# Antibody Fv variants against elongation factor 1-beta

Target, elongation factor 1-beta from Candidatus Lokiarchaeota: MTENKPKKKKGPKTLLGVFEIIPDDMEGLDELMEKIIKPTVEKADGIVETYRVQDIAFGAKKIIARIILKERDGGTQPLEDALMGLEEVQRAECSMVSIIS

Starting Fv, numbered sequentially along each chain: VH: EVQLQESGPSLVKPSQTLSLTCSVTGDSITSSTLSWIRKFPGNKLEYMGYIKSSGYIYYHPSLKSRISITRDTSKNQYYLQLNSVTTEDTATYYCARRGGKYWGQGTSVTVSS VL: DIVLTQSPATLSVTPGDSVSLSCRASQSVAAVLHWYQQKSHESPRLLIKYATTLLSGIPSRFSGSGSGTDFTLSINSVETEDFGMYFCQQVFYQPRTFGGGTKLEIK

Co-folded model of the target and the binder:
Amino acid sequence: MTENKPKKKKGPKTLLGVFEIIPDDMEGLDELMEKIIKPTVEKADGIVETYRVQDIAFGAKKIIARIILKERDGGTQPLEDALMGLEEVQRAECSMVSIIS
Amino acid sequence: EVQLQESGPSLVKPSQTLSLTCSVTGDSITSSTLSWIRKFPGNKLEYMGYIKSSGYIYYHPSLKSRISITRDTSKNQYYLQLNSVTTEDTATYYCARRGGKYWGQGTSVTVSS
Amino acid sequence: DIVLTQSPATLSVTPGDSVSLSCRASQSVAAVLHWYQQKSHESPRLLIKYATTLLSGIPSRFSGSGSGTDFTLSINSVETEDFGMYFCQQVFYQPRTFGGGTKLEIK
Repeated sequence: MTENKPKKKKGPKTLLGVFEIIPDDMEGLDELMEKIIKPTVEKADGIVETYRVQDIAFGAKKIIARIILKERDGGTQPLEDALMGLEEVQRAECSMVSIIS
Repeated sequence: EVQLQESGPSLVKPSQTLSLTCSVTGDSITSSTLSWIRKFPGNKLEYMGYIKSSGYIYYHPSLKSRISITRDTSKNQYYLQLNSVTTEDTATYYCARRGGKYWGQGTSVTVSS
Repeated sequence: DIVLTQSPATLSVTPGDSVSLSCRASQSVAAVLHWYQQKSHESPRLLIKYATTLLSGIPSRFSGSGSGTDFTLSINSVETEDFGMYFCQQVFYQPRTFGGGTKLEIK
């Protein structure tokens, strides 16, 4: 009698994306994260794990956000597009994606 | 101090193209997104679209077939073109930057035969 | 499109009165709602971002509250310079939309 083990679950993987976001206004970045970016990520069924602000040059700043997502059609591109659609965001791109489950 | 100034014709005939300029002083136009907004008679405001510093453009869906937003970084100016205007396009036109922190004075445009 | 309904359409007050202006959204816009003032022959002036954040240079007698669908702009002790139009704007959904405005006028 062979034991019937369940097949390994083949569900959507959990991704960690590193998103680089250049804001339109360099003031009020924590508020931009809390009021605009986090709700936009949540609307896309993601979670902002952490973020930091990186000074680039001459007063310019970049937000580096670690975002948890379930694997989906188009990968991280739909969220990149959603962030790019925000007037408050000049640029948004995912620079690194890792599978964490 | 950042200042914006709209300019263009105050009178345009129906079916023609409305062309407006937004001139920016005190900041480079490569540093922020510019939006075009218009206010109709009766105090109705409409967000028309924007152009980001990268050149990425958004247009209101109802205007998409006839609107063009462009810029010239060497002149530090933005441009609005609205084709095939009707009397319904009579409005005061504004440019705005940094999410509405800075507005031009507005330019009144009448579309009439 | 998100419809923002402002009420009342006109609010007549005496300087020194405290007032509240309402903006109701047709569906939740989270806290992503701004308030503008526009006086006669002037361009709009941004007063409040994200429902509650007062812009630099705006008098502290202005305040905002609310989230989701119900938002309020409050003016504690109206001054003569406050008379004019007030508009709410949502920027959570495209297209971005404005309310129809509330006219604050002297009684």

All structures and binding effects reported here are computed, and none come from measurements.

## 1. VH T33F+G99A

For VH T33F+G99A, the predicted outcome is a loss of affinity. In CDR-H1, Thr33 hydrogen-bonds to target Asp24 and Gln90, whereas Phe33 only rests against target Asp24 and Glu87. Ala99 in CDR-H3 adds contact with target Glu87. Losing the threonine's polar bonds is a plausible cost, though the mutations are not separated. The starting design remains the running best.

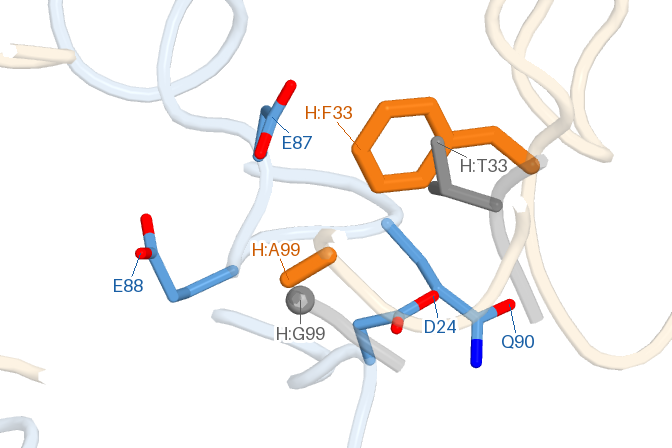
VH T33F+G99A near target Asp24, Glu87 and Gln90, with old side chains gray, new ones orange and target residues blue. Only one of the repeated predictions is pictured each time, with dashes for its possible hydrogen bonds; only those that persist from model to model count as bonds in the text.

## 2. VH S32E+T33D

The VH S32E+T33D variant is predicted to bind the target far worse. Ser32 and Thr33 both hydrogen-bond to target Asp24, but the variant cannot be placed reliably, so its contacts are unknown. Repulsion is a reasonable guess, since carboxylates replace hydroxyls facing an acidic patch. Neither mutation is kept.

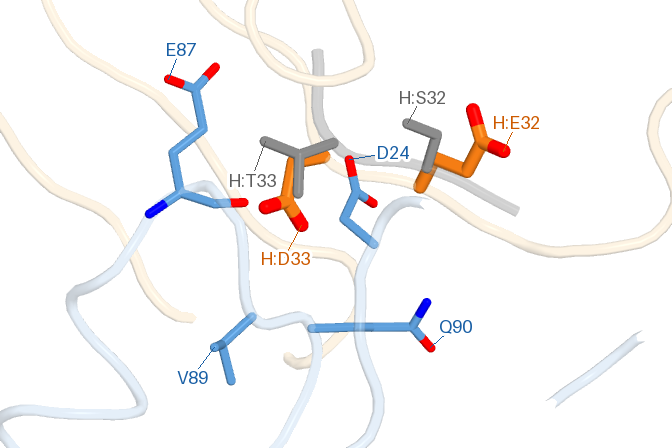
VH S32E+T33D with target Asp24, Glu87 and Gln90.

## 3. VH S32H

Predicted affinity for VH S32H is improved. His32 trades the serine's hydrogen bond to target Asp24 for packing against that residue. VH Arg98 gives up its bond to the Asp24 backbone and forms salt bridges with target Asp25 and Glu27, while hydrogen bonds from VH Ser35 and VL Tyr50 drop out. The ring may cover this acidic loop better without adding negative charge. This variant becomes the running best.

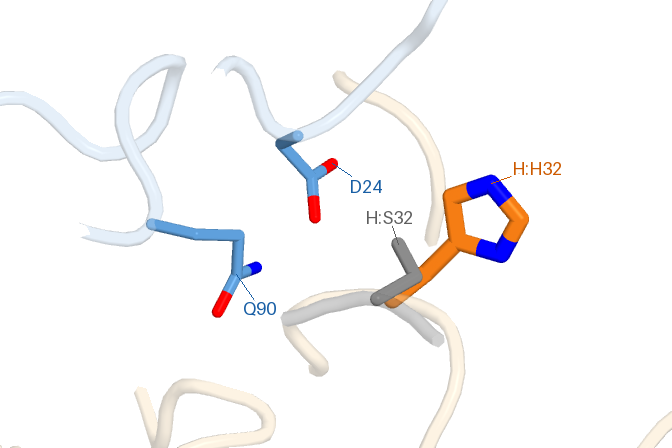
VH S32H with target Asp24 and Gln90.

## 4. VL T53E+Q94I

From what the model says, VL T53E+Q94I likely diminishes binding. In CDR-L2, Thr53 hydrogen-bonds to target Glu31, and Glu53 puts a like charge there instead. In CDR-L3, Gln94 bonds to the backbone of target Gly85, while Ile94 finds no lasting partner. Either change could account for the loss, and both are dropped.

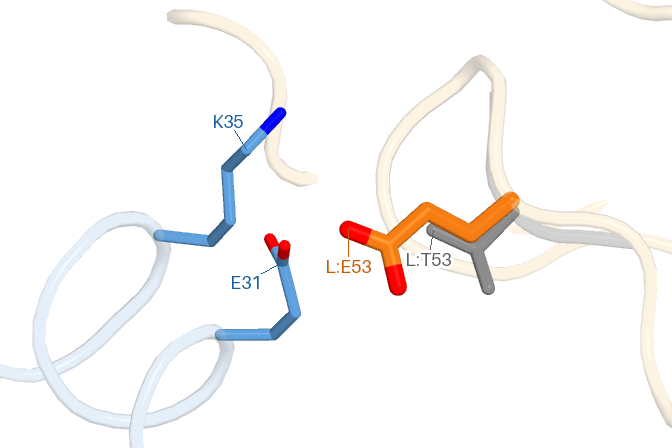
VL T53E with target Glu31 and Lys35.

## 5. VL Y50R+F92Y

The expected outcome for VL Y50R+F92Y is a large loss of affinity. Tyr50 in CDR-L2 lies against target Glu31 and Lys35. Arg50 does too and reaches Ile36, but forms no salt bridge with Glu31. Tyr92 in CDR-L3 reproduces the phenylalanine's contacts with target Pro39 and Lys43. VH Arg98 loses its salt bridge to target Glu27, yet the contacts hardly explain so large a drop. The running best stands.

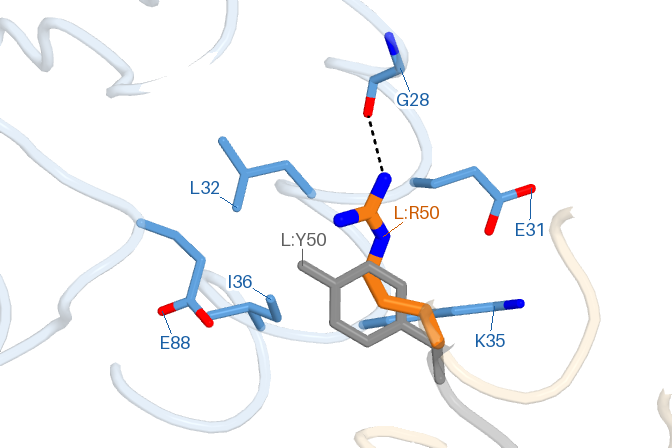
VL Y50R with target Glu31, Lys35 and Ile36.

## 6. VH Y56K + VL R96M

The VH Y56K + VL R96M variant is expected to bind far worse. VH Tyr56 in CDR-H2 covers target Met84, and VL Arg96 in CDR-L3 forms salt bridges with target Glu87 and Glu88. No dependable structure emerges for the variant. Methionine cannot pair with those acids, and lysine seems a poorer partner for Met84, so both may contribute. Neither is kept.

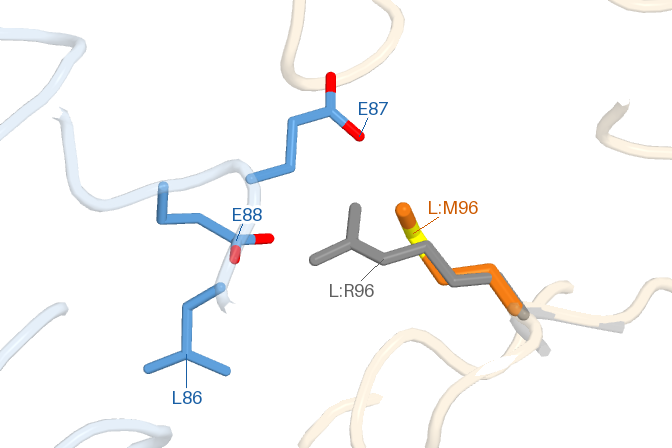
VL R96M laid onto the earlier design's pose, with target Leu86, Glu87 and Glu88.

## 7. VH Y50E+Y56F

Computed affinity for VH Y50E+Y56F is severely compromised. Tyr50 in CDR-H2 hydrogen-bonds to the backbone of target Gly85 and leans on Glu87, while Tyr56 covers target Met84. The variant's binding mode is too uncertain to read. A glutamate beside target Glu87 looks more disruptive than removing the Tyr56 hydroxyl, but that is an inference. The pair is discarded.

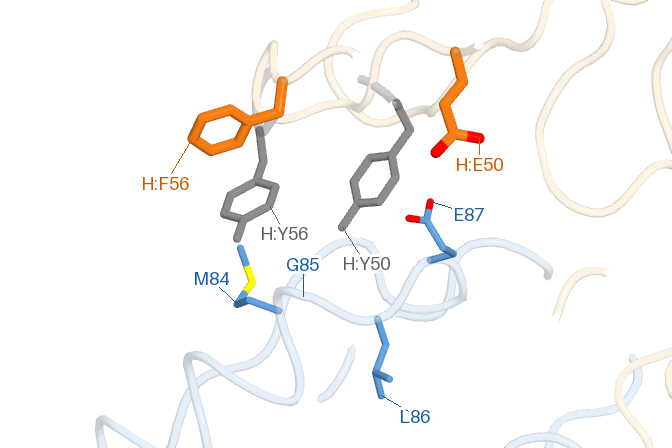
VH Y50E+Y56F with target Met84, Gly85 and Glu87.

## 8. VH Y58L+G99A

The model suggests that VH Y58L+G99A enhances binding. Neither tyrosine nor leucine at CDR-H2 position 58 makes lasting contact with the target. Gly99 only grazes target Glu87, whereas Ala99 sits against Glu88. VH Lys101 loses its salt bridge to target Asp25. The added methyl may fill a small gap, which would point to T33F as the liability in variant 1, but G99A is never tested alone. Both mutations join the running best.

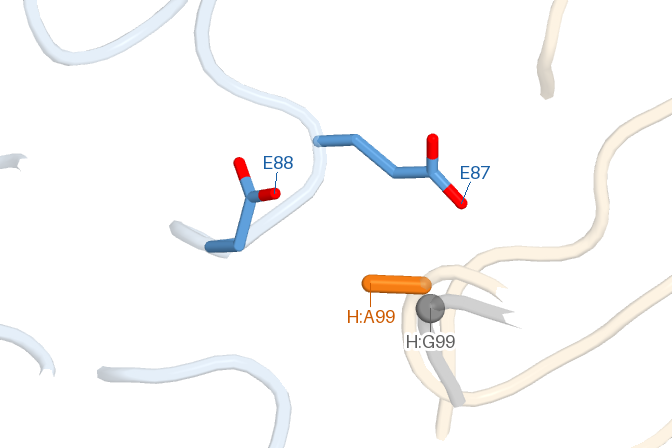
VH G99A with target Glu87 and Glu88.

## 9. VL A30V+F92L

For VL A30V+F92L, the prediction is essentially no change in affinity. Val30 in CDR-L1 reaches target Pro39, which alanine does not, and VL Val32 now touches it too. Leu92 keeps the Pro39 contact and the backbone hydrogen bond to target Lys43 but no longer packs against that lysine. These nonpolar gains and losses may cancel. The running best is unchanged.

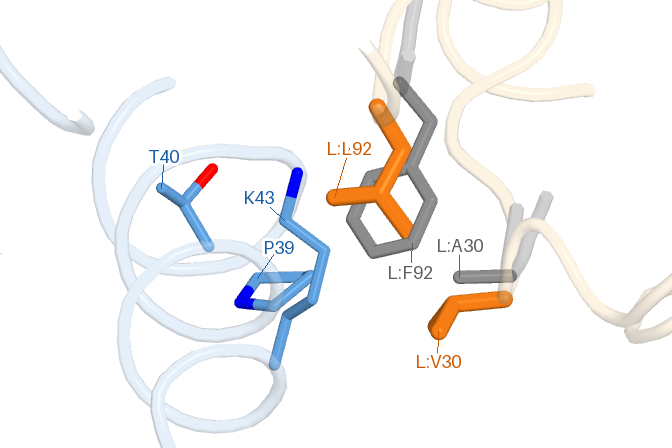
VL A30V+F92L with target Pro39, Thr40 and Lys43.

## 10. VH R98K

The VH R98K variant is modelled to bind about equally well. Arg98 in CDR-H3 bridges to target Asp25 and Glu27, while Lys98 pairs with Asp25 alone and packs against it. VH Thr33 also loses a hydrogen bond to target Asp24. Either positive side chain apparently serves here, and arginine stays.

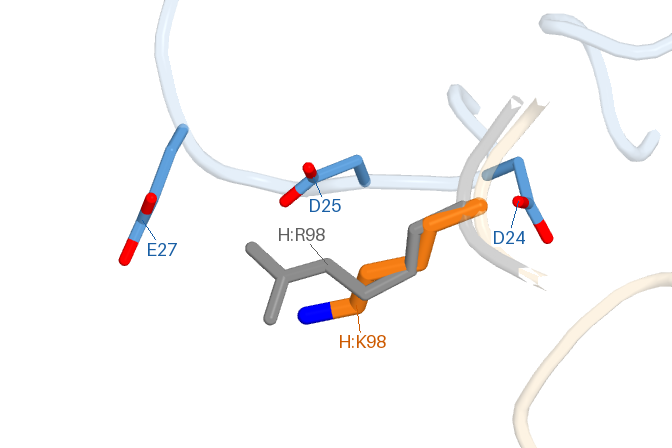
VH R98K with target Asp24, Asp25 and Glu27.

## 11. VH S54I+K101L

Predicted affinity for VH S54I+K101L is improved. Ser54 in CDR-H2 scarcely reaches target Met84 and Gln90, while Ile54 settles against Met84. In CDR-H3, Leu101 gives up the lysine's salt bridge to target Glu27 and gains no steady contact. Nonpolar cover for the methionine is the likelier benefit, although the pair is not separated. This variant becomes the running best.

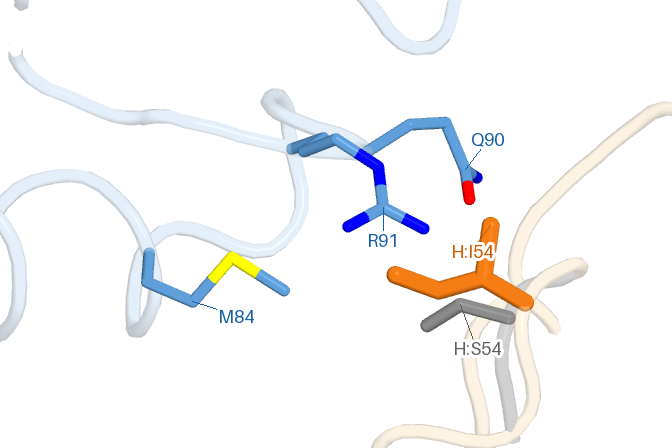
VH S54I with target Met84, Gln90 and Arg91.

## 12. VH S35D + VL F92Y

According to the model, VH S35D + VL F92Y likely diminishes binding sharply. VH Ser35 in CDR-H1 lies just within reach of target Glu87, so Asp35 brings like charges together. VH Thr33 and Ala99 lose their packing on target Glu87 and Glu88, respectively. VL Tyr92 again keeps the phenylalanine's contacts. Repulsion is a plausible cause, but F92Y also appears in the large drop of variant 5 and may share the blame. Neither is kept.

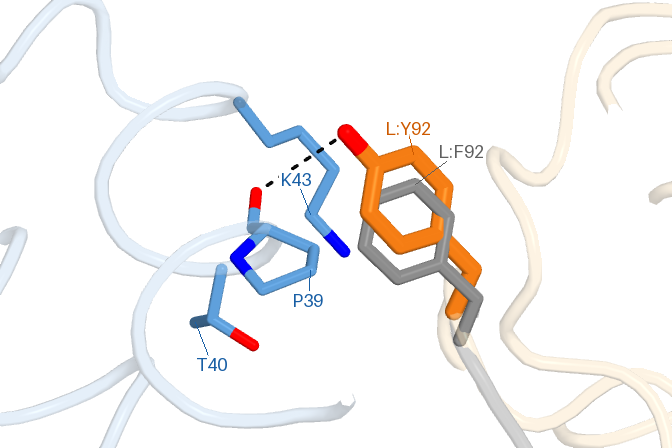
VL F92Y with target Pro39, Thr40 and Lys43.

## 13. VH S35A+Y50R

The computed outcome for VH S35A+Y50R is little or no change in affinity. Ala35, like serine, only brushes target Glu87. Arg50 loses the tyrosine's packing on Glu87 but hydrogen-bonds to the target backbone at Met84 as well as Gly85. Taken with variant 7, this suggests that the position suits a hydrogen-bond donor better than an acid. The running best stands.

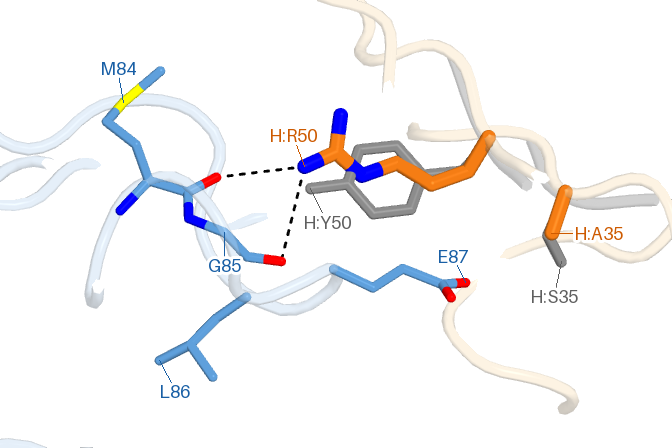
VH S35A+Y50R with target Met84, Gly85 and Glu87.

## 14. VL Y50H

The VL Y50H variant is predicted to bind worse. His50 keeps the tyrosine's contacts with target Glu31, Lys35 and Ile36 and adds a hydrogen bond to Glu31, but framework VL Lys49 loses its salt bridge to that glutamate. The new bond may be a poor exchange, or the broader tyrosine ring may fit this helix better, which would also fit variant 5. Tyrosine stays.

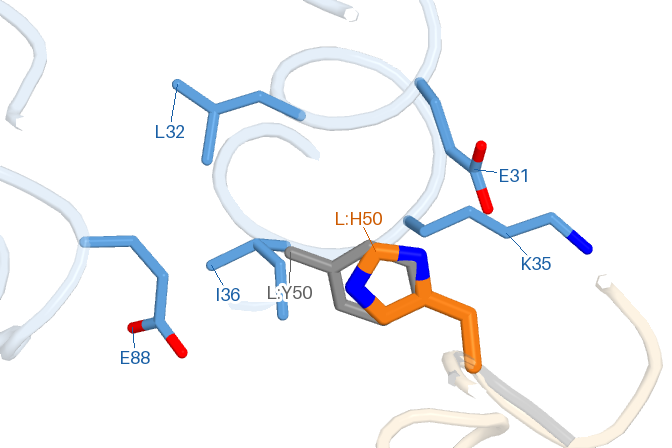
VL Y50H with target Glu31, Lys35 and Ile36.

## 15. VH S31R + VL T52V

Expected affinity for VH S31R + VL T52V is essentially unaltered. Before and after mutation, VH position 31 in CDR-H1 only skims target Asp24, and VL position 52 in CDR-L2 only skims target Lys35. Both seem too peripheral to matter much, and neither mutation is carried forward.

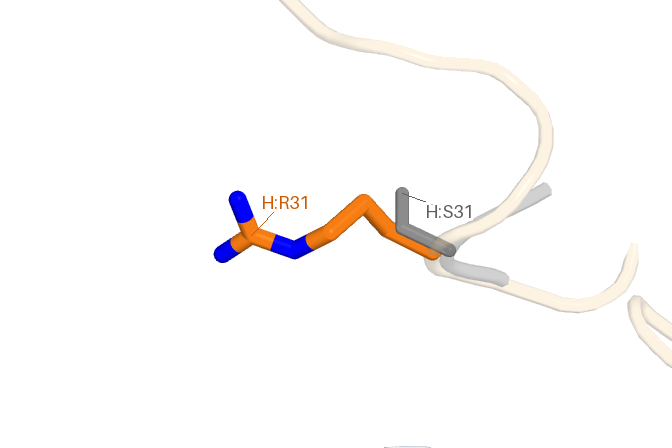
VH S31R, with no target residue close enough to be drawn.

## Final design

The overall best is variant 11, which carries VH S32H+S54I+Y58L+G99A+K101L with VL unchanged. It is predicted to bind far better than the starting design, and its interface is modelled with confidence.

Final sequence: VH: EVQLQESGPSLVKPSQTLSLTCSVTGDSITSHTLSWIRKFPGNKLEYMGYIKSIGYILYHPSLKSRISITRDTSKNQYYLQLNSVTTEDTATYYCARRAGLYWGQGTSVTVSS VL: DIVLTQSPATLSVTPGDSVSLSCRASQSVAAVLHWYQQKSHESPRLLIKYATTLLSGIPSRFSGSGSGTDFTLSINSVETEDFGMYFCQQVFYQPRTFGGGTKLEIK

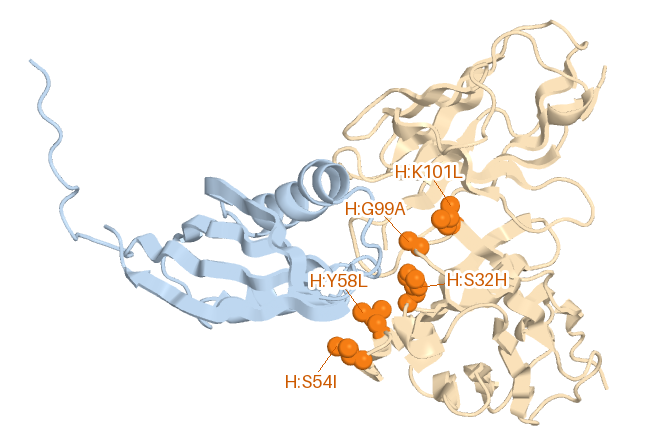
The whole final complex, target pale blue and binder pale orange, with side chains that differ from the start as orange spheres.

## What the predictions favor

At the target's acidic loops, the predictions favor hydrogen-bond donors and positive charge. VH His32 and Thr33 meet target Asp24, and arginine or lysine at VH 98 pairs with Asp25. VL Arg96 bridges to target Glu87 and Glu88, supported by framework VH Tyr47 and a small Ala99.

Around target Met84, they favor nonpolar cover from VH Ile54 and Tyr56. Donors at VH 50, VH Lys52 and VL Gln94 bond to the nearby target backbone, and VH Ser53 bonds to target Gln90.

Along the target helix from Glu31 to Lys43, they favor tyrosine at VL 50, with VL Lys49 and Thr53 engaging Glu31. VL Phe92 covers target Pro39 and Lys43, and leucine is tolerated there alongside VL Val30.

The clearest thing to avoid is a new acid facing target Asp24, Glu31 or Glu87, since every variant that adds one is predicted to bind worse. Phenylalanine at VH 33, tyrosine at VL 92 and removal of VL Arg96 are also suspect, although each appears only in combination with another mutation.